# Nanobody design against a mycobacterial chagasin domain protein

The target is the proteinase inhibitor I42 chagasin domain-containing protein from Mycobacteriaceae.

Target sequence: MALSLTERDDGRRIDVRVGDTIELRLPENAPAGYRWGVDSLDERLLELTETYGDYPGATGSAGVACFQLRVRAPGESVLRLDYRRSWEGDAGVLTRFSVEIAASSE

Starting nanobody, numbered sequentially rather than by an antibody scheme: EVQLVESGGGVVQPGGSLRLSCAASGFTFNDDAVYWYRQAAGIERELIATIGGGGLIDYVDSVKGRFTISRDNSENTMYLQMNSLRAEDTGLYYCARRTWEPALTLYWGQGTLVTVSS

Computed backbone of the complex, before any changes:
Amino acid sequence: MALSLTERDDGRRIDVRVGDTIELRLPENAPAGYRWGVDSLDERLLELTETYGDYPGATGSAGVACFQLRVRAPGESVLRLDYRRSWEGDAGVLTRFSVEIAASSE
Amino acid sequence: EVQLVESGGGVVQPGGSLRLSCAASGFTFNDDAVYWYRQAAGIERELIATIGGGGLIDYVDSVKGRFTISRDNSENTMYLQMNSLRAEDTGLYYCARRTWEPALTLYWGQGTLVTVSS
Repeated sequence: MALSLTERDDGRRIDVRVGDTIELRLPENAPAGYRWGVDSLDERLLELTETYGDYPGATGSAGVACFQLRVRAPGESVLRLDYRRSWEGDAGVLTRFSVEIAASSE
Repeated sequence: EVQLVESGGGVVQPGGSLRLSCAASGFTFNDDAVYWYRQAAGIERELIATIGGGGLIDYVDSVKGRFTISRDNSENTMYLQMNSLRAEDTGLYYCARRTWEPALTLYWGQGTLVTVSS
């Protein structure tokens, strides 16, 4: 089964099954230098299979950061991503996205 | 109009406790992610605690185990209980609300000052 998550899912518990795929789409202001990055991912539960930006080619606008995941094993963990400016190096996290992934074997 | 008003800051000795409040108007906390940030002099604001829209609570490592974020939706108020305060916790503390319009937007209060010293 394929699930789609957005910024509206922040802080929620997401029930999934092993073999499910997850597409996470988060608004991203790349022209201003902000990027989403994975801060915490339990690799025993989840496989990050692809990351990419979806920028429709319009001038000046924000796009969407896309993260594709596959559920590999049953269990529970928190998937966490941080939003920060990429060109400032160690600049602090501006905001965060987190969901609790609860995976069952079926 | 969205407004956030922080209160409860003050001067406290190391090892002490404070409880900060954040009163909201112009929106309700129910479905929005809400945050506490802090800013020491000369440093950018840093995220320290989060309640996501679905209720998941998260902390940065430097405050985990010492700070507790909570909210009271009936009073439209968020709290930060700070225990075991250290000198490095000194700073201006802000609550914030996240929306997306069309990009991620954070709304801030004026902040409340916490000073940890003798």

All structures and outcomes here are computed predictions, and none has been confirmed by experiment.

## CDR2 and CDR3 contacts

What does D32N+G52A+L106I do to the starting design, our first baseline? The variant ranks far worse and has no reliable placement on the target. In the baseline, binder D32 has no stable partner, G52 grazes target D10 and G11, and binder L106 rests against target L94. Any of the replacements could be responsible.

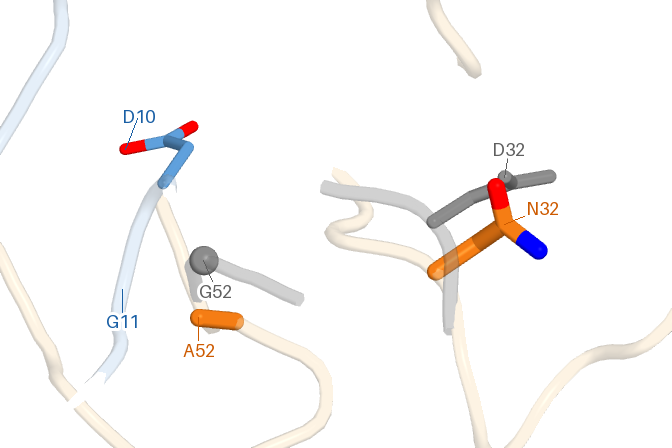
G52A and D32N are shown with target D10 and G11, with old side chains gray, new ones orange and target residues blue. Throughout, dashed lines are the polar contacts of just the one model drawn; a bond that most other predictions lack is treated as absent in the text.

Does A103L in CDR3 make a difference? It is predicted to be harmless, ranking about level with the baseline. Leucine sits against target A62, which alanine only brushes, but the added contact brings no clear gain and alanine stays.

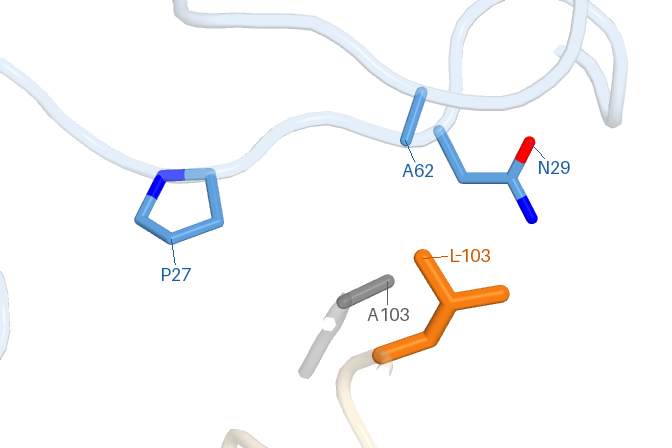
A103L is shown with target P27, N29 and A62.

## Around target D10 and G11

How does Y35W+W100D fare? It scores below the baseline, with an uncertain binding mode. Binder Y35 originally hydrogen-bonds to target T95, and binder W100 lies against target E7 and R8, hydrogen-bonding to E7. Losing the tyrosine hydroxyl could matter, as could trading a broad ring for a negative charge beside a glutamate.

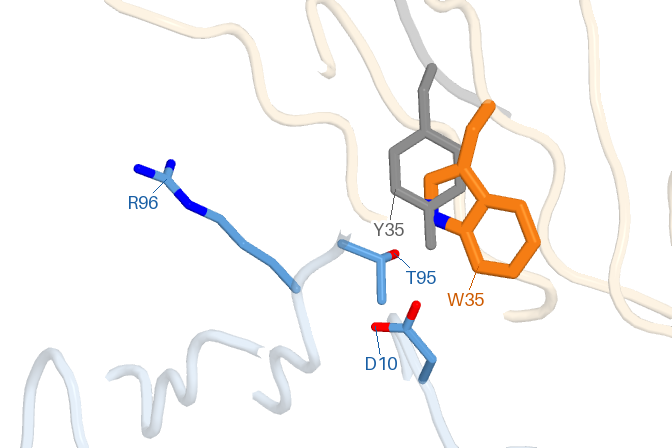
Y35W is shown with target D10, T95 and R96.

What about Y35I+G52R+G54S? It ranks far worse, and no dependable complex emerges. Isoleucine cannot keep the hydrogen bond to target T95. In CDR2, binder G52 and G54 lie close to target D10, with G54 bonding backbone to backbone, so added side chains may crowd the loop.

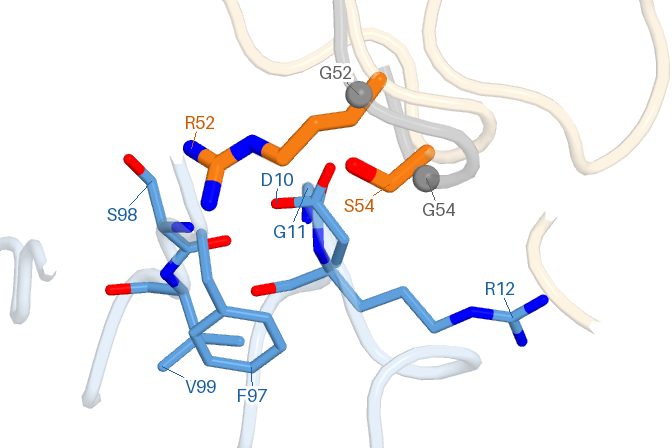
G52R and G54S, overlaid on the earlier pose, are shown with target D10, G11 and S98.

Where does Y35M+G53Y+D58S land? It scores far below the baseline and cannot be placed with confidence. Binder D58 originally forms salt bridges with target R80 and R96, which neutral serine cannot replace. The other replacements remove the hydroxyl that bonds to target T95 and enlarge a glycine whose backbone pairs with target D10.

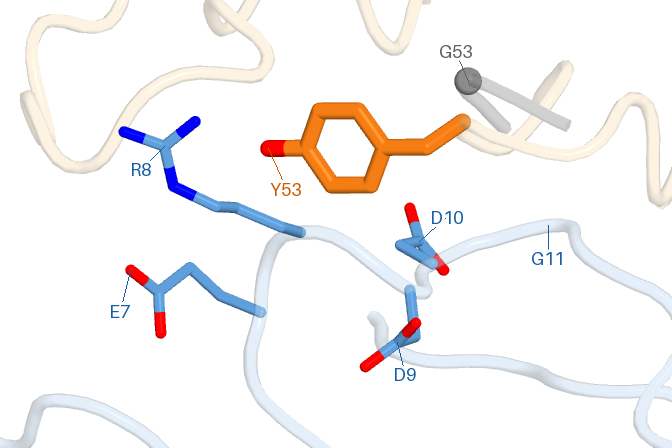
G53Y, overlaid on the earlier pose, is shown with target E7 through G11.

What happens with G52N+G55R+W100Q? It is computed to be strongly unfavorable, leaving the docking uncertain. The binder gives up its ring against target E7 and R8, along with two glycines near target D10 and G11. One of these, G55, makes a backbone hydrogen bond to target G11 in the baseline.

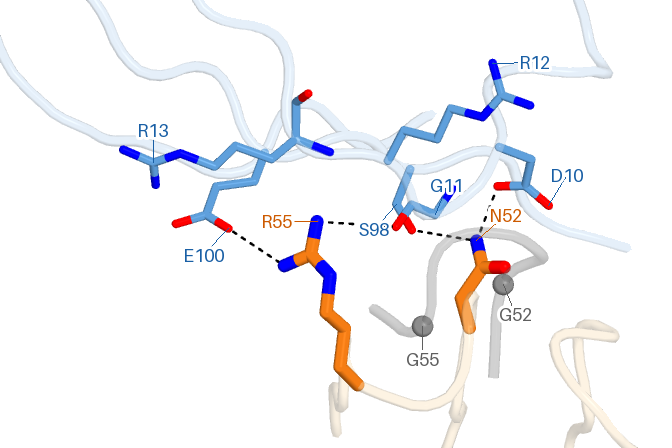
G52N and G55R are shown with target D10 through R13, S98 and E100.

And G55T alone? It ranks worse, again without a trustworthy placement. Glycine allows backbone shapes that branched threonine resists, so the replacement may distort the turn facing target G11.

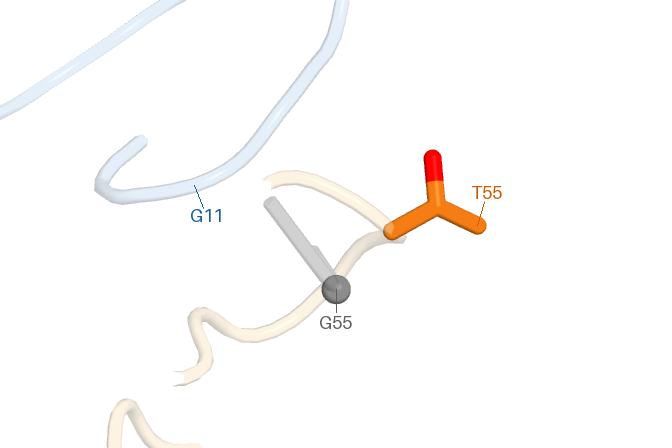
G55T is shown with target G11.

How does the interface respond to A33Y+G52Y? The pair is predicted to be very harmful, and no convincing arrangement is found. Both original binder residues lightly touch target D10, and there may be too little room for aromatic rings in their place.

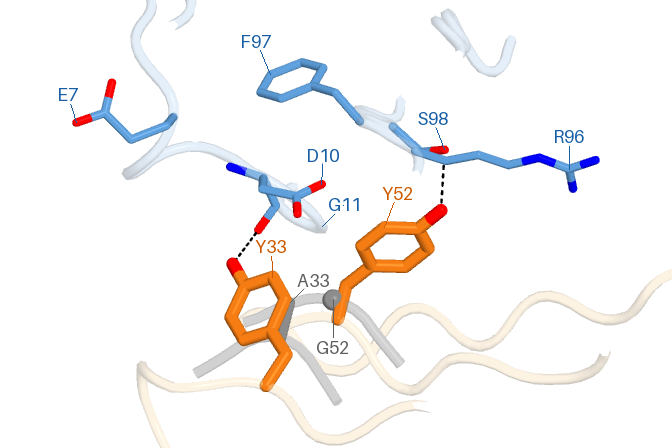
G52Y and A33Y are shown with target E7, D10, G11 and R96 through S98.

## CDR3 and its neighbors

What comes of G52A+L104P? It ranks better and becomes the baseline. Binder A52 now presses against target D10, while binder P104 keeps leucine's contact with target Y83 and exchanges target T95 for P27 and W36. Proline's compact ring often suits such aromatic surfaces.

Binder W100 also gains contact with target D10, and binder A103 with target E28 and N29, although binder G53 and G55 lose their backbone hydrogen bonds to the target. Closer packing may outweigh those losses, but neither replacement can be credited alone.

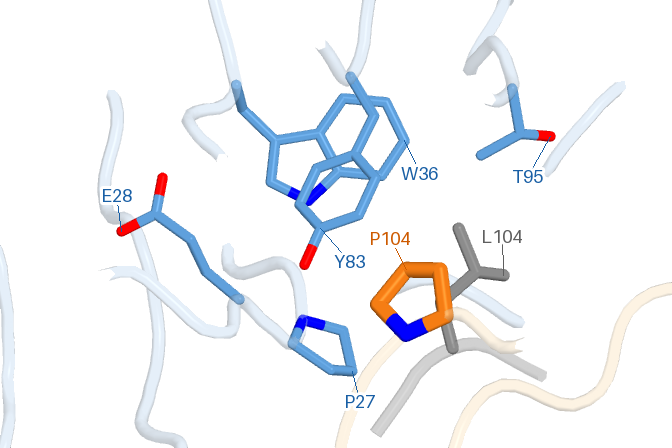
L104P is shown with target P27, E28, W36, Y83 and T95.

On this baseline, what does D58Y+W100R do? It ranks far worse, with no settled placement. Tyrosine cannot supply aspartate's salt bridges to target R80 and R96. Arginine might suit acidic target E7 and D10, but is probably a poor substitute for a ring that also covers target P27 and W36.

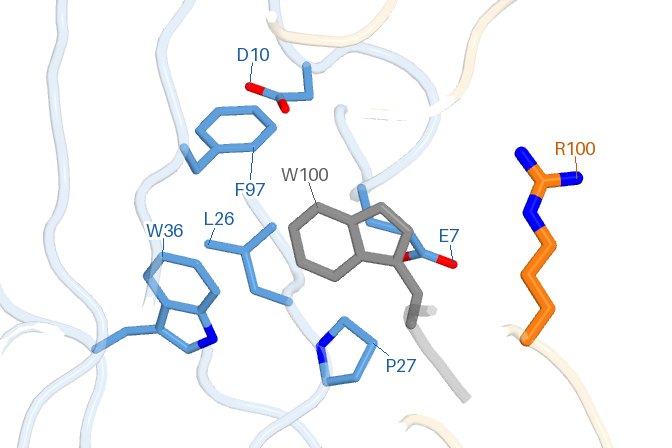
W100R, overlaid on the earlier pose, is shown with target E7, D10, P27 and W36.

How does F29D+N30I+L106V compare? It scores above the baseline, and all three replacements are carried forward. Binder positions 29 and 30 have no lasting target contact before or after. The shorter V106 still meets target L94, now joined by binder framework residue W108. That contact may help, though an indirect effect from CDR1 is also possible.

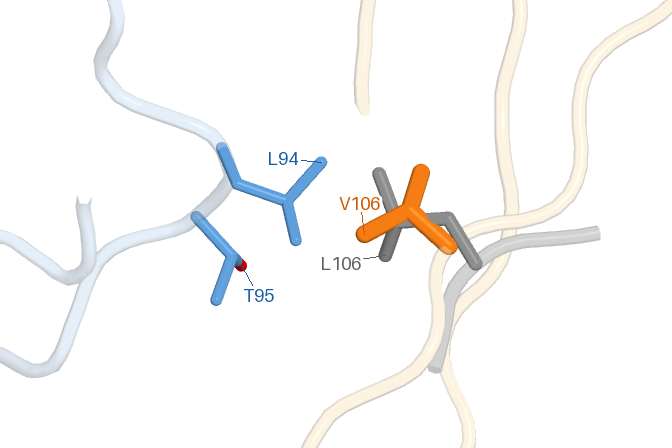
L106V is shown with target L94 and T95.

## The target's D10 loop and T95 strand

What follows from Y35F+G53D+V106P? It is computed to be strongly unfavorable, and the complex becomes uncertain. Binder Y35 and G53 have only glancing contacts in this baseline. Aspartate at 53 may repel target D10, while proline at 106 may bend the binder's backbone beside target L94.

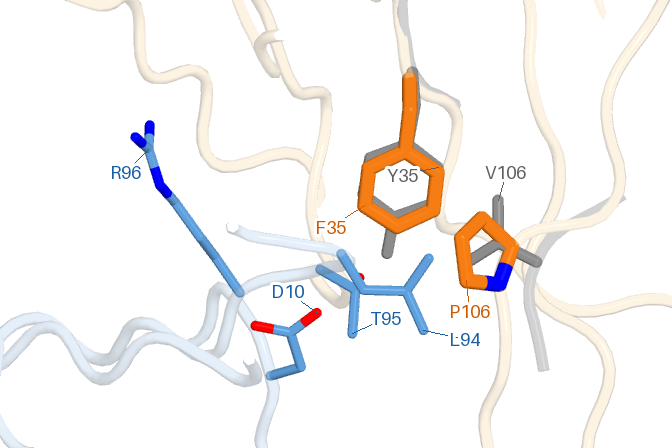
V106P and Y35F, overlaid on the earlier pose, are shown with target D10 and L94 through R96.

Where does A52N+P102Q rank? It ranks worse, even though binder N52 adds a hydrogen bond to target D10. Binder Q102 remains as peripheral as the proline. Among other small shifts, binder L56 loses its backbone hydrogen bond to target G11, which suggests that asparagine may nudge CDR2 out of position.

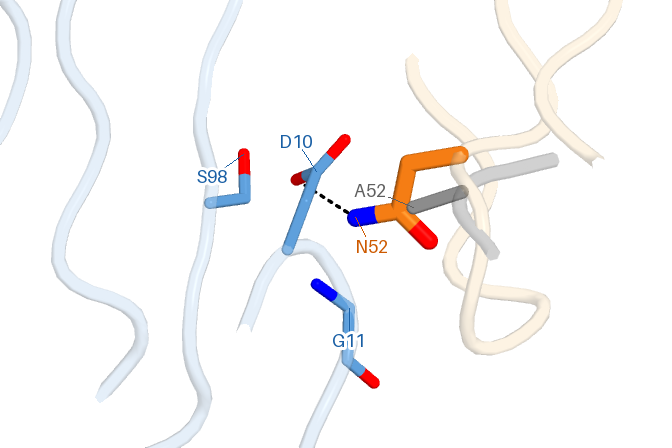
A52N is shown with target D10, G11 and S98.

What is the effect of G54N+R98W? It is predicted to be very harmful and yields no reliable docking. Binder R98 forms a salt bridge with target D10 and hydrogen-bonds to target T95 and the backbone of R96, a network that uncharged tryptophan is unlikely to reproduce. Replacing binder G54 may also disturb its backbone bond to target D10.

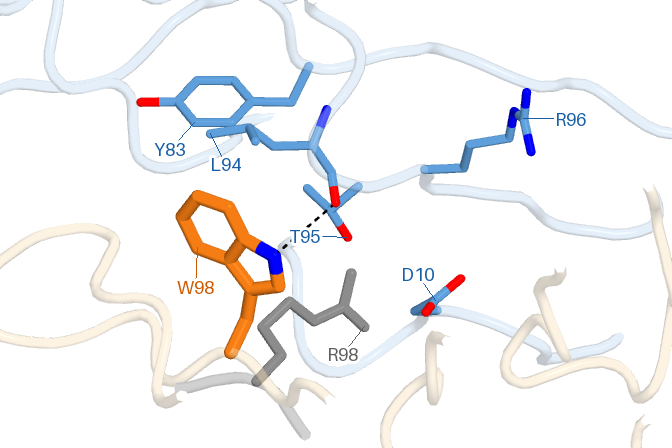
R98W is shown with target D10, Y83 and L94 through R96.

What does Y35L do alone? It ranks better and joins the baseline. By now the tyrosine no longer hydrogen-bonds to target T95 and only skims target D10, T95 and R96, while leucine skims just T95. No new contact explains the gain.

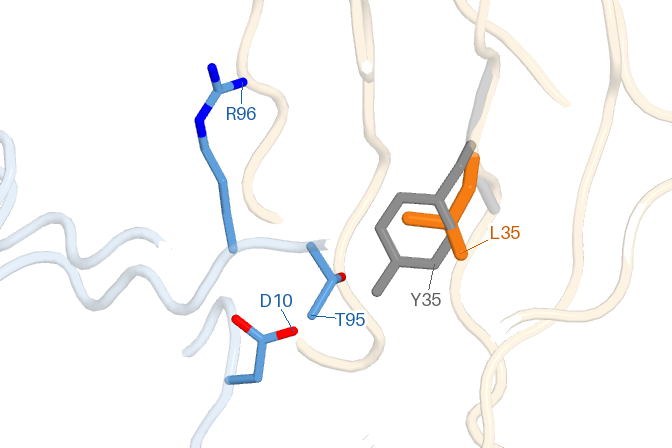
Y35L is shown with target D10, T95 and R96.

## CDR2 and the CDR3 tip

How does A52N+G53K+E101Y turn out? It scores far below the baseline. Binder Y101 replaces a negative charge near target E7 with packing and a hydrogen bond, binder N52 bonds to target D10, and binder K53 only brushes that aspartate, as glycine does. These contacts do not explain the drop, though A52N also appears in an earlier unfavorable variant.

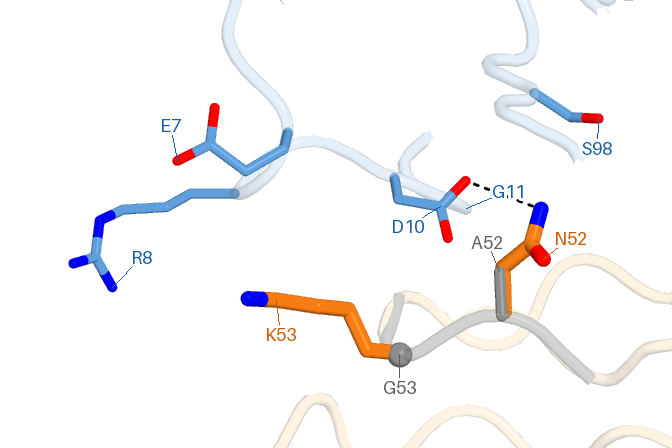
A52N and G53K are shown with target E7, R8, D10, G11 and S98.

What does P102E+P104L bring? It ranks far worse, and the binder shifts on the target. Binder position 104 leaves target P27, W36 and Y83 for target L48, T49 and E50. Binder E102 loses proline's light contacts, and binder W100 parts from target D10. One or both prolines may hold CDR3 in a shape suited to the original site.

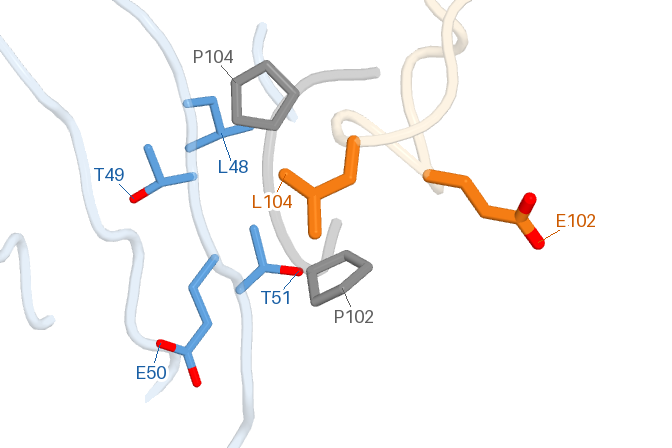
P104L and P102E are shown with target L48 through T51, with the old binder overlaid on the new pose.

## The whole interface

Which design ranks best overall? It carries F29D+N30I+Y35L+G52A+L104P+L106V, scores far above the start and has a confidently predicted interface.

Final sequence: EVQLVESGGGVVQPGGSLRLSCAASGFTDIDDAVLWYRQAAGIERELIATIAGGGLIDYVDSVKGRFTISRDNSENTMYLQMNSLRAEDTGLYYCARRTWEPAPTVYWGQGTLVTVSS

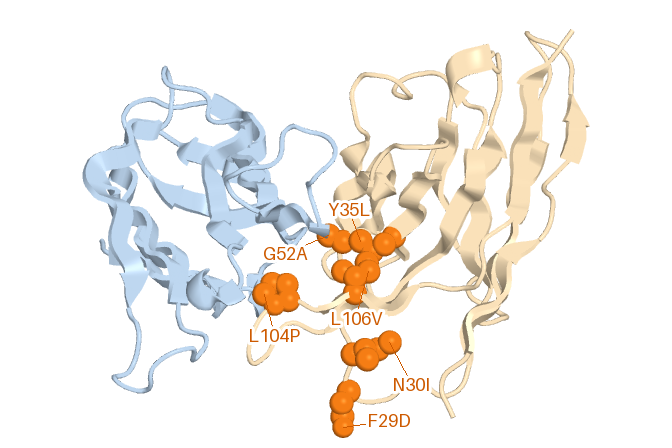
The final complex is shown with the target pale blue, the binder pale orange and side chains that differ from the start as orange spheres.

What, then, does this target want? The predictions favor a compact CDR2 beside target D10 and G11, with alanine at binder position 52, glycines at 53 to 55, and backbone hydrogen bonds from binder G54 and L56. They also favor complementary charges: binder R98 with target D10, binder D58 with target R80, and, though never varied, binder E44 with target R85.

The favored packing uses a broad aromatic ring at binder position 100 and proline at 104 against target P27 and W36. Binder L47, V106 and W108 supply nonpolar surface along target L94 to R96, where binder Y37 hydrogen-bonds to the backbone. In this setting, leucine is preferred to tyrosine at binder position 35.

The predictions disfavor variants that crowd binder positions 52 to 55, remove the charges at 58 or 98, or give up W100 or the CDR3 prolines. Most of that evidence comes from combined replacements, so individual blame stays uncertain. An extra hydrogen bond is no guarantee of a better rank.